User: The target is the bacterial CRISPR-associated endoribonuclease Cas2.

Target sequence: MRVLVMFDLPVVTKRERRTATKFRKYLLNEGYVMLQYSIYYRICNGYDMAKKFSYQIENHVPEKGSVRMLTLTEKQFSEMRLLVGDPLPNEEKVKSDNLTVF

Starting nanobody, numbered sequentially along the chain: QVQLVESGGGVVQPGRSLRLSCAASGFTGEILQMGWYRQAPGKQRELVASIVVSSGRKNYADSVKGRFTISRDNSKNTMYLQMNSLKPEDTAVYYCATMTEDEDEPYPSLHWGQGTQVTVSS

A model of the two together, with the target as the first chain:
């Protein structure tokens, strides 16, 4: 199973950006992997572990913005389609046609 | 301007070992995560191993678990990948990558090295 965490946090002020960084650090430290800038996932061995992760996150969510969680089976996650782009953004990689075209 | 310098790639026989190094410099703010990615010809880039700087937590691709070890020298901002029991399917360009955070930026930045070739063949 995999737990997805999706969030939209304010990042206009320095205080807001520090708060968002603190939440990202929390996720990374707990074993989450960045899928996209505001979407993180963690592999879990069962429903009980996913439930534990949910309770832990509730104690670390920021006061402002939104944070959402969703639990997926491995099959559901493996069927996720990347319709456009690369798996991770790469600011130094500007040529999209460096990849093999069909 | 972040600079990532990889070293340690080469051509080796199956079953041998290599050690990759990545030195990071020129960053502002802090490094959140460091890692190694690889890309074989005609394939997408894949995560090989990563380390979360603040906790020391390590992640490995299933294909390299038990054979590869990621480590970091805290005093030098240098990351290492020890690659043991190398197989032909490990042949790829290996990229060092960092995720950095700066209070003046709304989102983390990803930085990549130029890559180092690892070729495993008889």
């Amino acid at each position: 199973m995999r737990v997805l965490v999706m969030f939209d946090l304010p990042v206009v002020t320095k205080r807001e950006r520090r708060t968002a960084t603190k939440f990202r650090k929390y996720l990374l430290n707990e074993g989450y992997v960045m899928l996209q800038y505001s979407i993180y996932y963690r592999i879990c061995n069962g429903y009980d572990m996913a439930k534990k992760f949910s309770y832990q996150i509730e104690n670390h969510v920021p006061e402002k913005g939104s944070v959402r969680m969703l639990t997926l089976t491995e099959k559901q996650f493996s069927e996720m389609r990347l319709l456009v782009g690369d798996p991770l953004p790469n600011e130094e990689k500007v040529k999209s046609d460096n990849l093999t075209v069909f | 301007q972040v600079q990532l310098v990889e070293s340690g790639g080469g051509v080796v026989q199956p079953g041998r070992s290599l050690r990759l190094s990545c030195a990071a410099s020129g960053f502002t703010g802090e490094i959140l995560q460091m890692g190694w990615y690889r890309q074989a010809p005609g394939k997408q880039r894949e995560l090989v191993a990563s380390i979360v700087v603040s906790s020391g937590r390590k992640n490995y691709a299933d294909s390299v678990k038990g054979r590869f070890t990621i480590s970091r020298d805290n005093s030098k901002n240098t990351m290492y990948l020890q690659m043991n029991s190398l197989k032909p399917e490990d042949t790829a360009v290996y990229y060092c990558a960092t995720m950095t955070e700066d209070e003046d930026e709304p989102y983390p930045s990803l930085h990549w090295g130029q890559g180092t070739q690892v070729t495993v063949s008889s």

Model: All the structures and binding outcomes here come from computational predictions of the interface, not from measurements.

User: Categorise the binder variant V52Y/Y107L/L110I: affinity-enhancing, affinity-reducing, or affinity-neutral.

Model: Strongly affinity-reducing, by prediction. In the starting binder, V52 in CDR2 rests against target L28 and N29. In CDR3, Y107 meets target Y37, and L110 meets target M34 and P89. The variant has no reliable pose. Tyrosine may be too bulky at 52, but the three effects cannot be separated. The starting design remains the incumbent, the best so far and the basis for further substitutions.

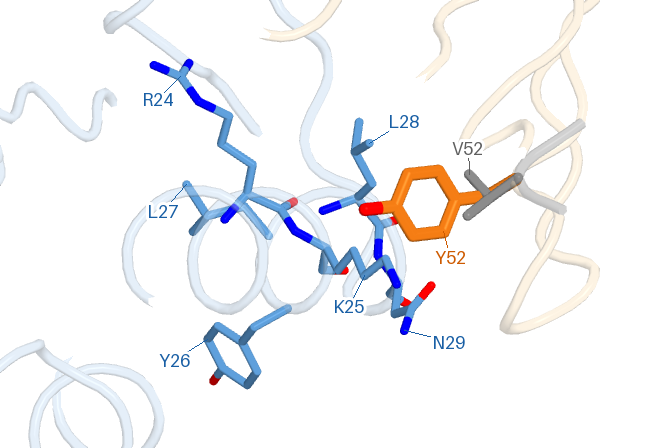
V52Y overlaid on the earlier pose near target L28 and N29, with the old side chain gray, the new one orange and target residues blue. Here and below, any dashes link polar atoms that lie close in one sampled model; the text counts only contacts that most of the models share.

User: Does M99V/P108Q improve affinity for the target?

Model: No, predicted affinity drops sharply. In the incumbent's CDR3, M99 lies against target M34, and P108 against target R24 and Y37. The variant cannot be placed with confidence. Valine's shorter reach or the loss of proline's rigidity could be responsible.

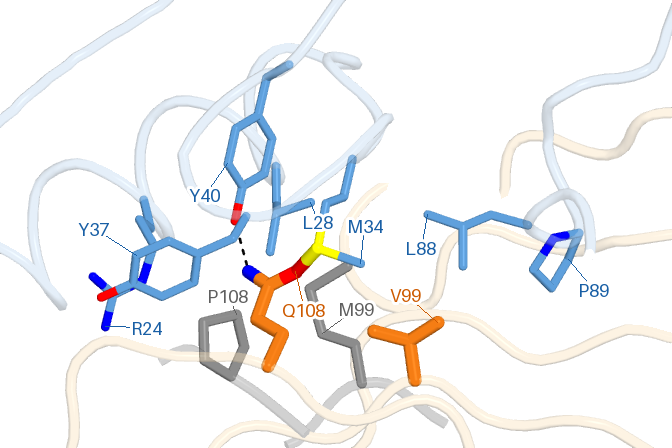
M99V and P108Q with target R24, L28, M34 and Y37.

User: Up, down, or flat: how does P108D/L110R/H111R affect binding?

Model: Down, in the prediction. Charges replace two nonpolar CDR3 residues: P108, beside target R24 and Y37, and L110, beside target M34 and P89. Binder H111 has no consistent contact to lose. Burying the new charges may be costly, though the variant's pose is too uncertain to tell.

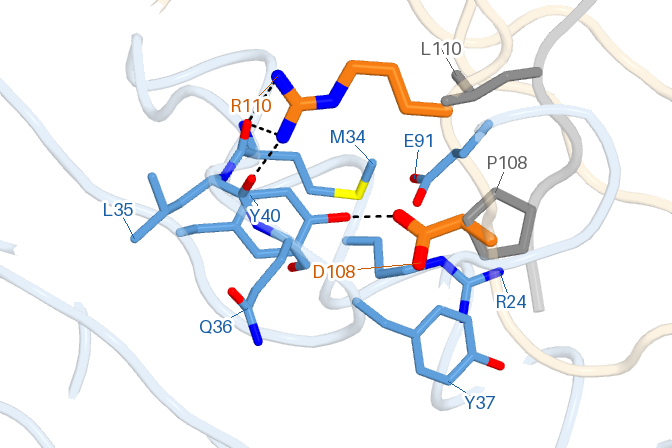
P108D and L110R with target R24, M34, Y37 and E91.

User: Would swapping the incumbent for S54K/R57Q improve the binder?

Model: Yes, a predicted improvement, and it becomes the incumbent. In CDR2, R57 hydrogen-bonds to the backbone of target N29 but sits near the similarly positive target R42. Q57 hydrogen-bonds to R42 instead, plausibly turning repulsion into attraction. Binder K54 only grazes target N29, giving up serine's hydrogen bond.

The pose also shifts. Binder Q33 gains hydrogen bonds to the backbone of target L28 and Y32, while binder V52 leaves target L28 and binder S55 loses its bond to target N29. Neither substitution can be credited alone.

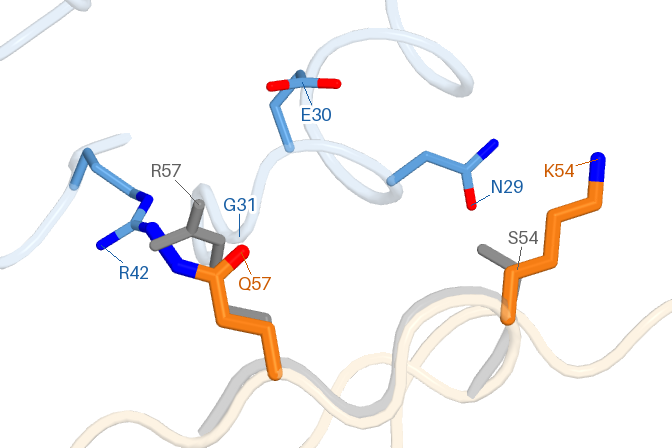
S54K and R57Q near target N29 and R42, with the old binder overlaid on the new pose.

User: Is binding impaired by V52W/N59Y?

Model: Yes, predicted binding is severely impaired. In the incumbent's CDR2, V52 touches target N29 and N59 hydrogen-bonds to target R42. With two large aromatics there, no dependable pose emerges, possibly because they crowd this polar patch.

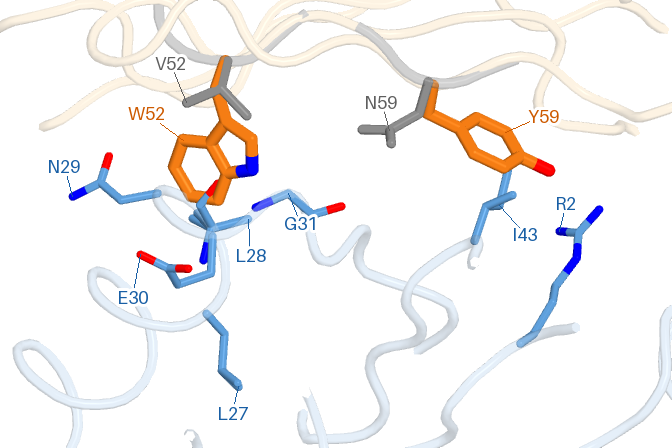
V52W and N59Y overlaid on the earlier pose near target N29, G31 and I43.

User: Categorise V52Y alone: enhancing, reducing, or neutral for affinity.

Model: Strongly affinity-reducing, as modelled. Valine fits against target N29, whereas tyrosine leaves the binder without a convincing placement. This isolates position 52 and suggests that it has no room for a ring.

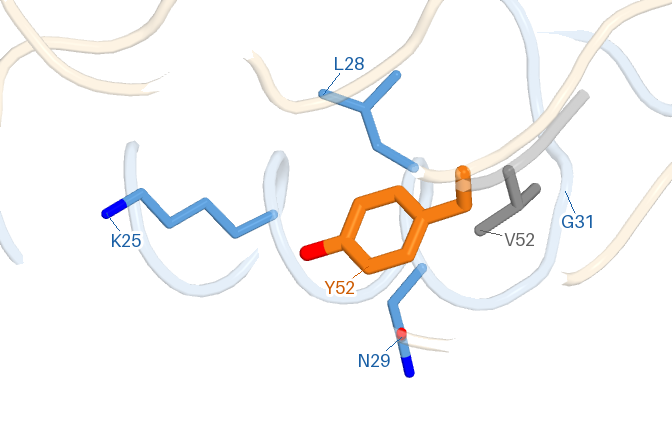
V52Y with target K25, L28, N29 and G31.

User: Tell me whether K54E/M99Q/Y107D improves affinity.

Model: No, computed affinity drops steeply. Binder K54 only brushes target N29, but M99 sits against target L28 and M34, and Y107 against target Y37. The variant's pose is unresolved. Making those CDR3 side chains more polar may undo hydrophobic packing, although the charge reversal at 54 could contribute.

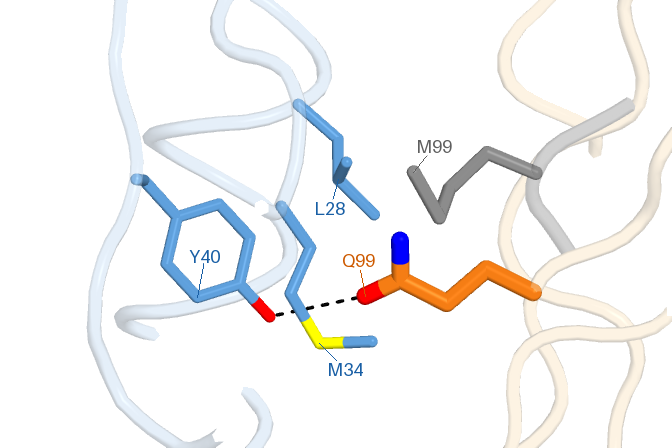
M99Q with target L28, M34 and Y40.

User: Up, down, or flat for S55G?

Model: Far down, by prediction. S55 in CDR2 makes only glancing contact with target N29, yet the glycine variant has no reliable pose. The contacts do not explain this; extra loop flexibility is one possibility.

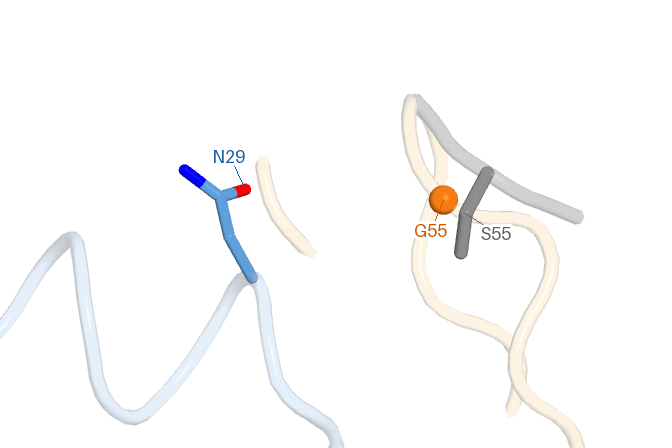
S55G overlaid on the earlier pose beside target N29.

User: Would replacing the incumbent with N59Y/Y107V/L110I be an improvement?

Model: No, a large predicted setback. The incumbent's N59 hydrogen-bonds to target R42, its Y107 leans on target Y37, and its L110 on target L88. The variant does not settle into a trustworthy pose. Losing the amide at 59 or the ring at 107 may matter, but neither is isolated.

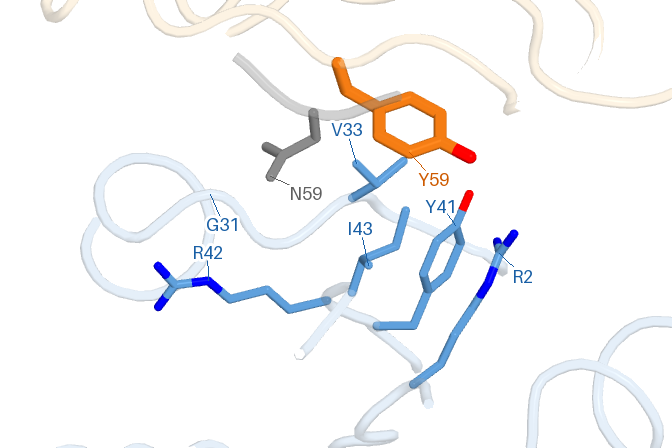
N59Y with target G31, Y41, R42 and I43.

User: Is binding impaired by S55T?

Model: No, predicted binding is preserved. Like serine, threonine just brushes target N29. A small hydroxyl-bearing side chain seems acceptable at this CDR2 position where glycine is not. The incumbent keeps S55.

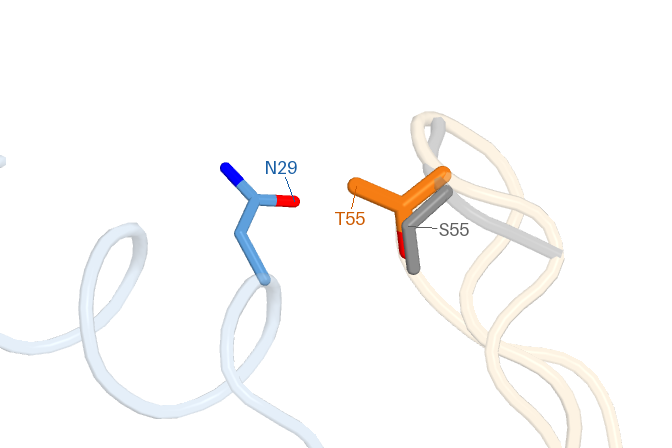
S55T beside target N29.

User: Categorise the effect of V52A on affinity.

Model: Affinity-enhancing in the prediction, so A52 joins the incumbent. Alanine still touches target N29, and its CDR2 neighbours gain contacts: S55 hydrogen-bonds to the backbone of target N29, Q57 meets target E30, and N59 trades its bond to target R42 for one to the backbone of G31. Binder Q33 and L47 lose packing against target L28 and V33, respectively. The smaller side chain probably lets CDR2 settle closer to the target backbone, consistent with the poor showing of aromatics here.

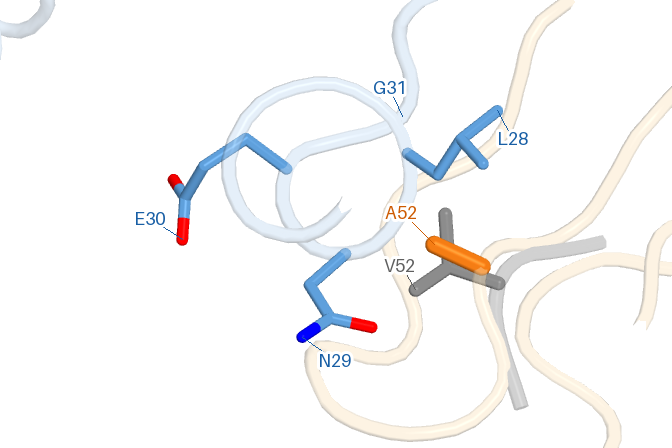
V52A with target L28, N29, E30 and G31.

User: Does Q33L/K54S/L110I improve affinity?

Model: No, expected affinity drops. In CDR1, L33 touches target L28 but cannot make glutamine's hydrogen bonds to the backbone of L28 and Y32. Binder S54 regains a bond to target N29, and I110 reaches target M34 and Y37. As the pose shifts, binder L32 leaves target L28 and binder L47 leaves target Y41. The lost backbone bonds may outweigh the gains, though the substitutions are not separated.

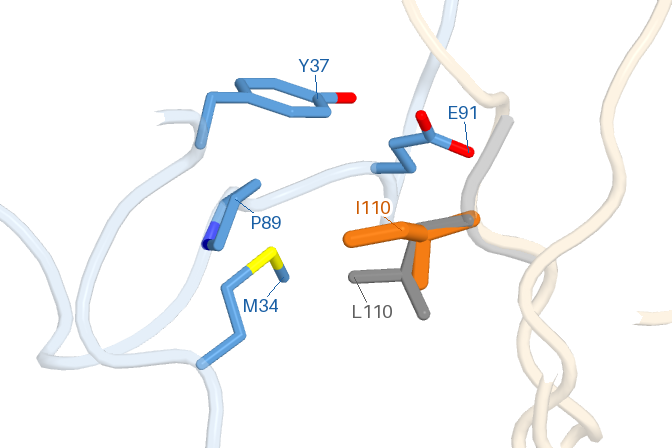
L110I near target M34, Y37 and P89, with the old binder overlaid on the new pose.

User: Up, down, or flat: what does E30R/Q33L/Y107P do to binding?

Model: Sharply down, as computed, with no dependable pose. The incumbent's E30 forms a salt bridge with target K25, its Q33 bonds to the target backbone, and its Y107 lies against target R24 and Y37. Any of the changes could hurt: arginine may repel K25, leucine's side chain cannot hydrogen-bond, and proline removes the aromatic surface.

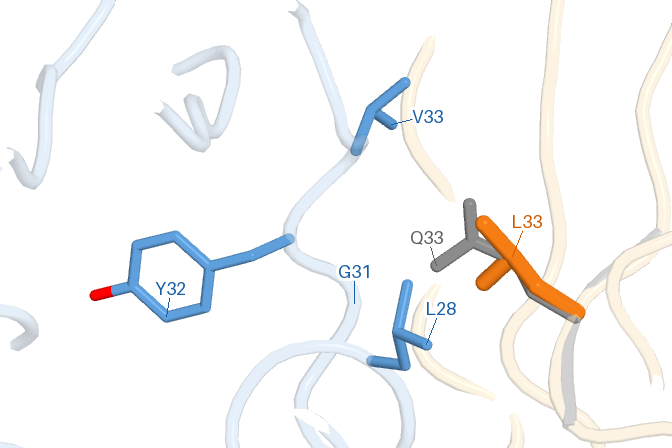
Q33L overlaid on the earlier pose near target L28 and Y32.

User: Would swapping the incumbent for K58T help?

Model: No, it is predicted to be a lateral change. Neither lysine nor threonine at this CDR2 position makes lasting contact with the target, which probably explains the indifference. K58 stays.

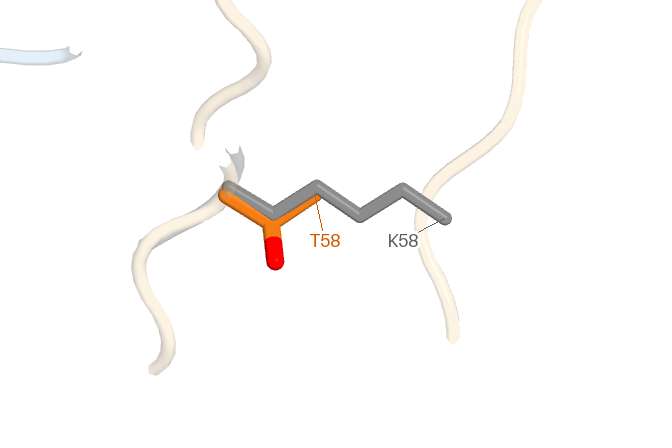
K58T, with no target residue close enough to be drawn.

User: Is binding impaired by G56S/E105D/P106V?

Model: Not at all; predicted binding is enhanced, and all three substitutions enter the incumbent. In CDR3, P106 only skims target T21 and R24. V106 nestles against target V11, R17 and A20, and its backbone hydrogen-bonds to T21. Binder D105 gains light contact with target T21 and K93 through K95, while position 56 in CDR2 still has no steady partner. Valine offers a branched nonpolar side chain and the backbone NH that proline lacks, a plausible explanation that this combined variant cannot confirm.

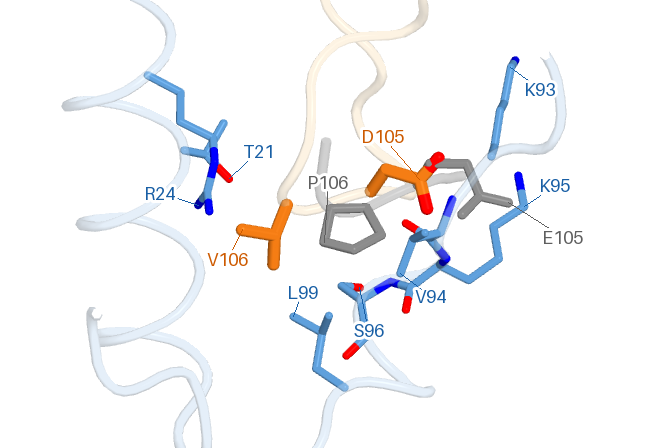
E105D and P106V with target T21, R24, K93, V94 and K95.

User: Categorise A52F/K54H/Y107E: enhancing, reducing, or neutral.

Model: Strongly affinity-reducing, by prediction. Binder A52 and K54 both rest on target N29, and Y107 lies against target R24, Y37 and V94. The variant cannot be placed reliably. Phenylalanine fits the pattern of unfavourable bulk at 52, but losing the ring at 107 or changing 54 may also count.

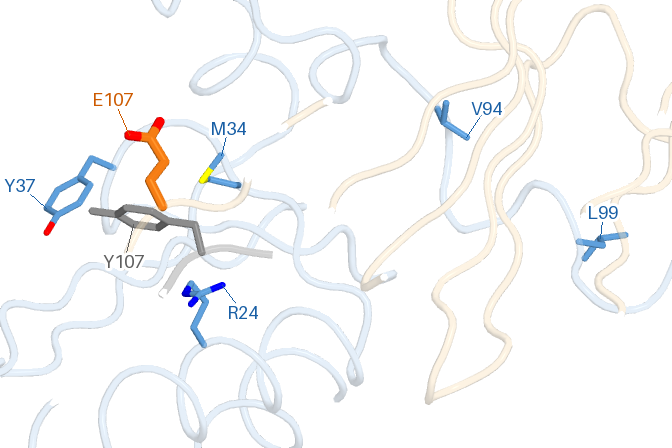
Y107E with target R24, Y37 and V94.

User: Tell me whether E101D improves affinity.

Model: No, modelled affinity is steady. Either acidic residue at this CDR3 position touches target K25 and forms a salt bridge with it, so the shorter reach appears sufficient. The incumbent retains E101.

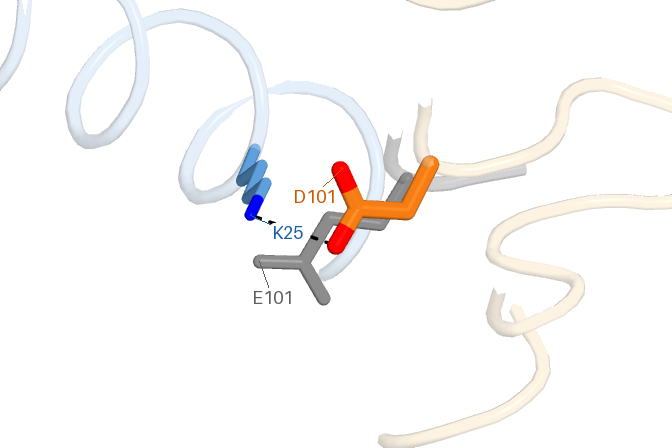
E101D beside target K25.

User: Up, down, or flat for M99L/S109E/L110M?

Model: Down, in the prediction. These CDR3 substitutions change little locally: L99 keeps methionine's contacts with target L28 and M34, position 109 still lacks a steady partner, and M110 only grazes target M34. However, the pose shifts. Binder Q33 loses its bond to the backbone of target L28, framework Y37 leaves target L88, and V106 leaves target V11. Those losses seem to outweigh a new bond from binder N59 to target R42.

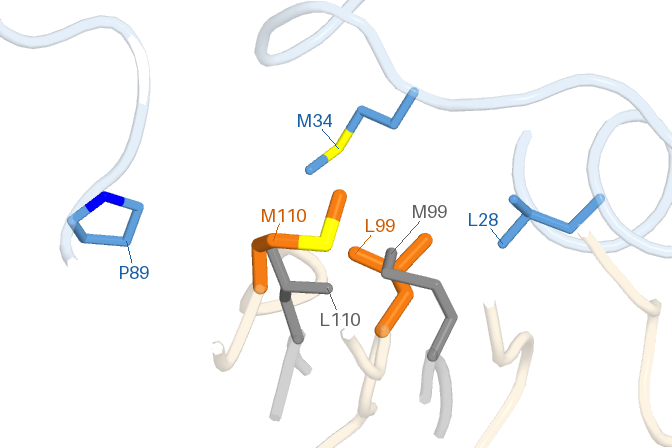
M99L and L110M with target L28, M34 and P89.

User: Would Q33E/V106P improve on the incumbent?

Model: No, a major predicted setback, with no credible pose. Proline would be expected to give up V106's packing against target V11, R17 and A20 and its backbone bond to T21. Glutamate lacks the amide that probably lets binder Q33 donate hydrogen bonds to the backbone of target L28 and Y32. Earlier incumbents accommodate P106, which casts suspicion on Q33E without isolating it.

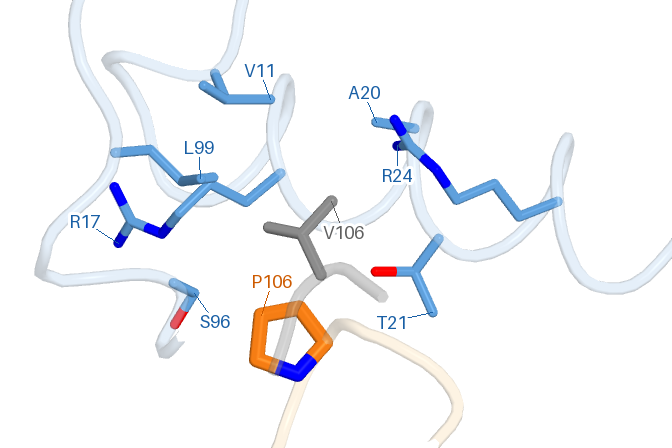
V106P overlaid on the earlier pose near target V11, R17, A20 and T21.

User: Which design is best overall?

Model: The incumbent carrying V52A/S54K/G56S/R57Q/E105D/P106V. It is predicted to bind far better than the starting nanobody, with moderate confidence in the modelled interface.

Final sequence: QVQLVESGGGVVQPGRSLRLSCAASGFTGEILQMGWYRQAPGKQRELVASIAVKSSQKNYADSVKGRFTISRDNSKNTMYLQMNSLKPEDTAVYYCATMTEDEDDVYPSLHWGQGTQVTVSS

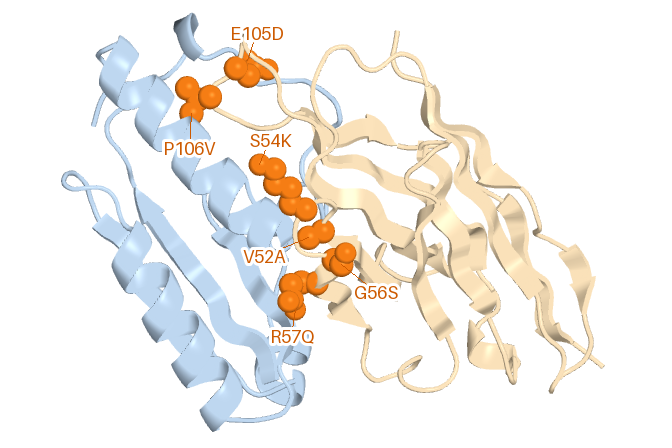
The final complex, with the target pale blue, the binder pale orange and side chains that differ from the start as orange spheres.

User: What does this target want from a binder?

Model: The predictions favour a close, polar fit along target L28 through Y32. Binder position 52 does best small, with alanine ahead of valine. Glutamine at 33, serine at 55 and asparagine at 59 supply hydrogen bonds to the target backbone, and a neutral glutamine at 57 appears to suit target R42.

In CDR3, they favour nonpolar and aromatic packing: M99 against target L28 and M34, V106 against target V11, R17 and A20, Y107 against target R24, Y37 and V94, and P108 against target R24 and L28. Acidic binder residues complement the target's lysines, with E30 and either acid at 101 pairing with K25, and D102 with K93. Framework Y37, R45 and W112 add packing around target L88.

The clearest things to avoid are tyrosine at binder position 52 and glycine at 55, each unfavourable on its own. With less certainty, because the evidence comes from combined variants, the predictions also disfavour other aromatics at 52, tyrosine at 59, and replacing Q33, M99, Y107, P108 or L110.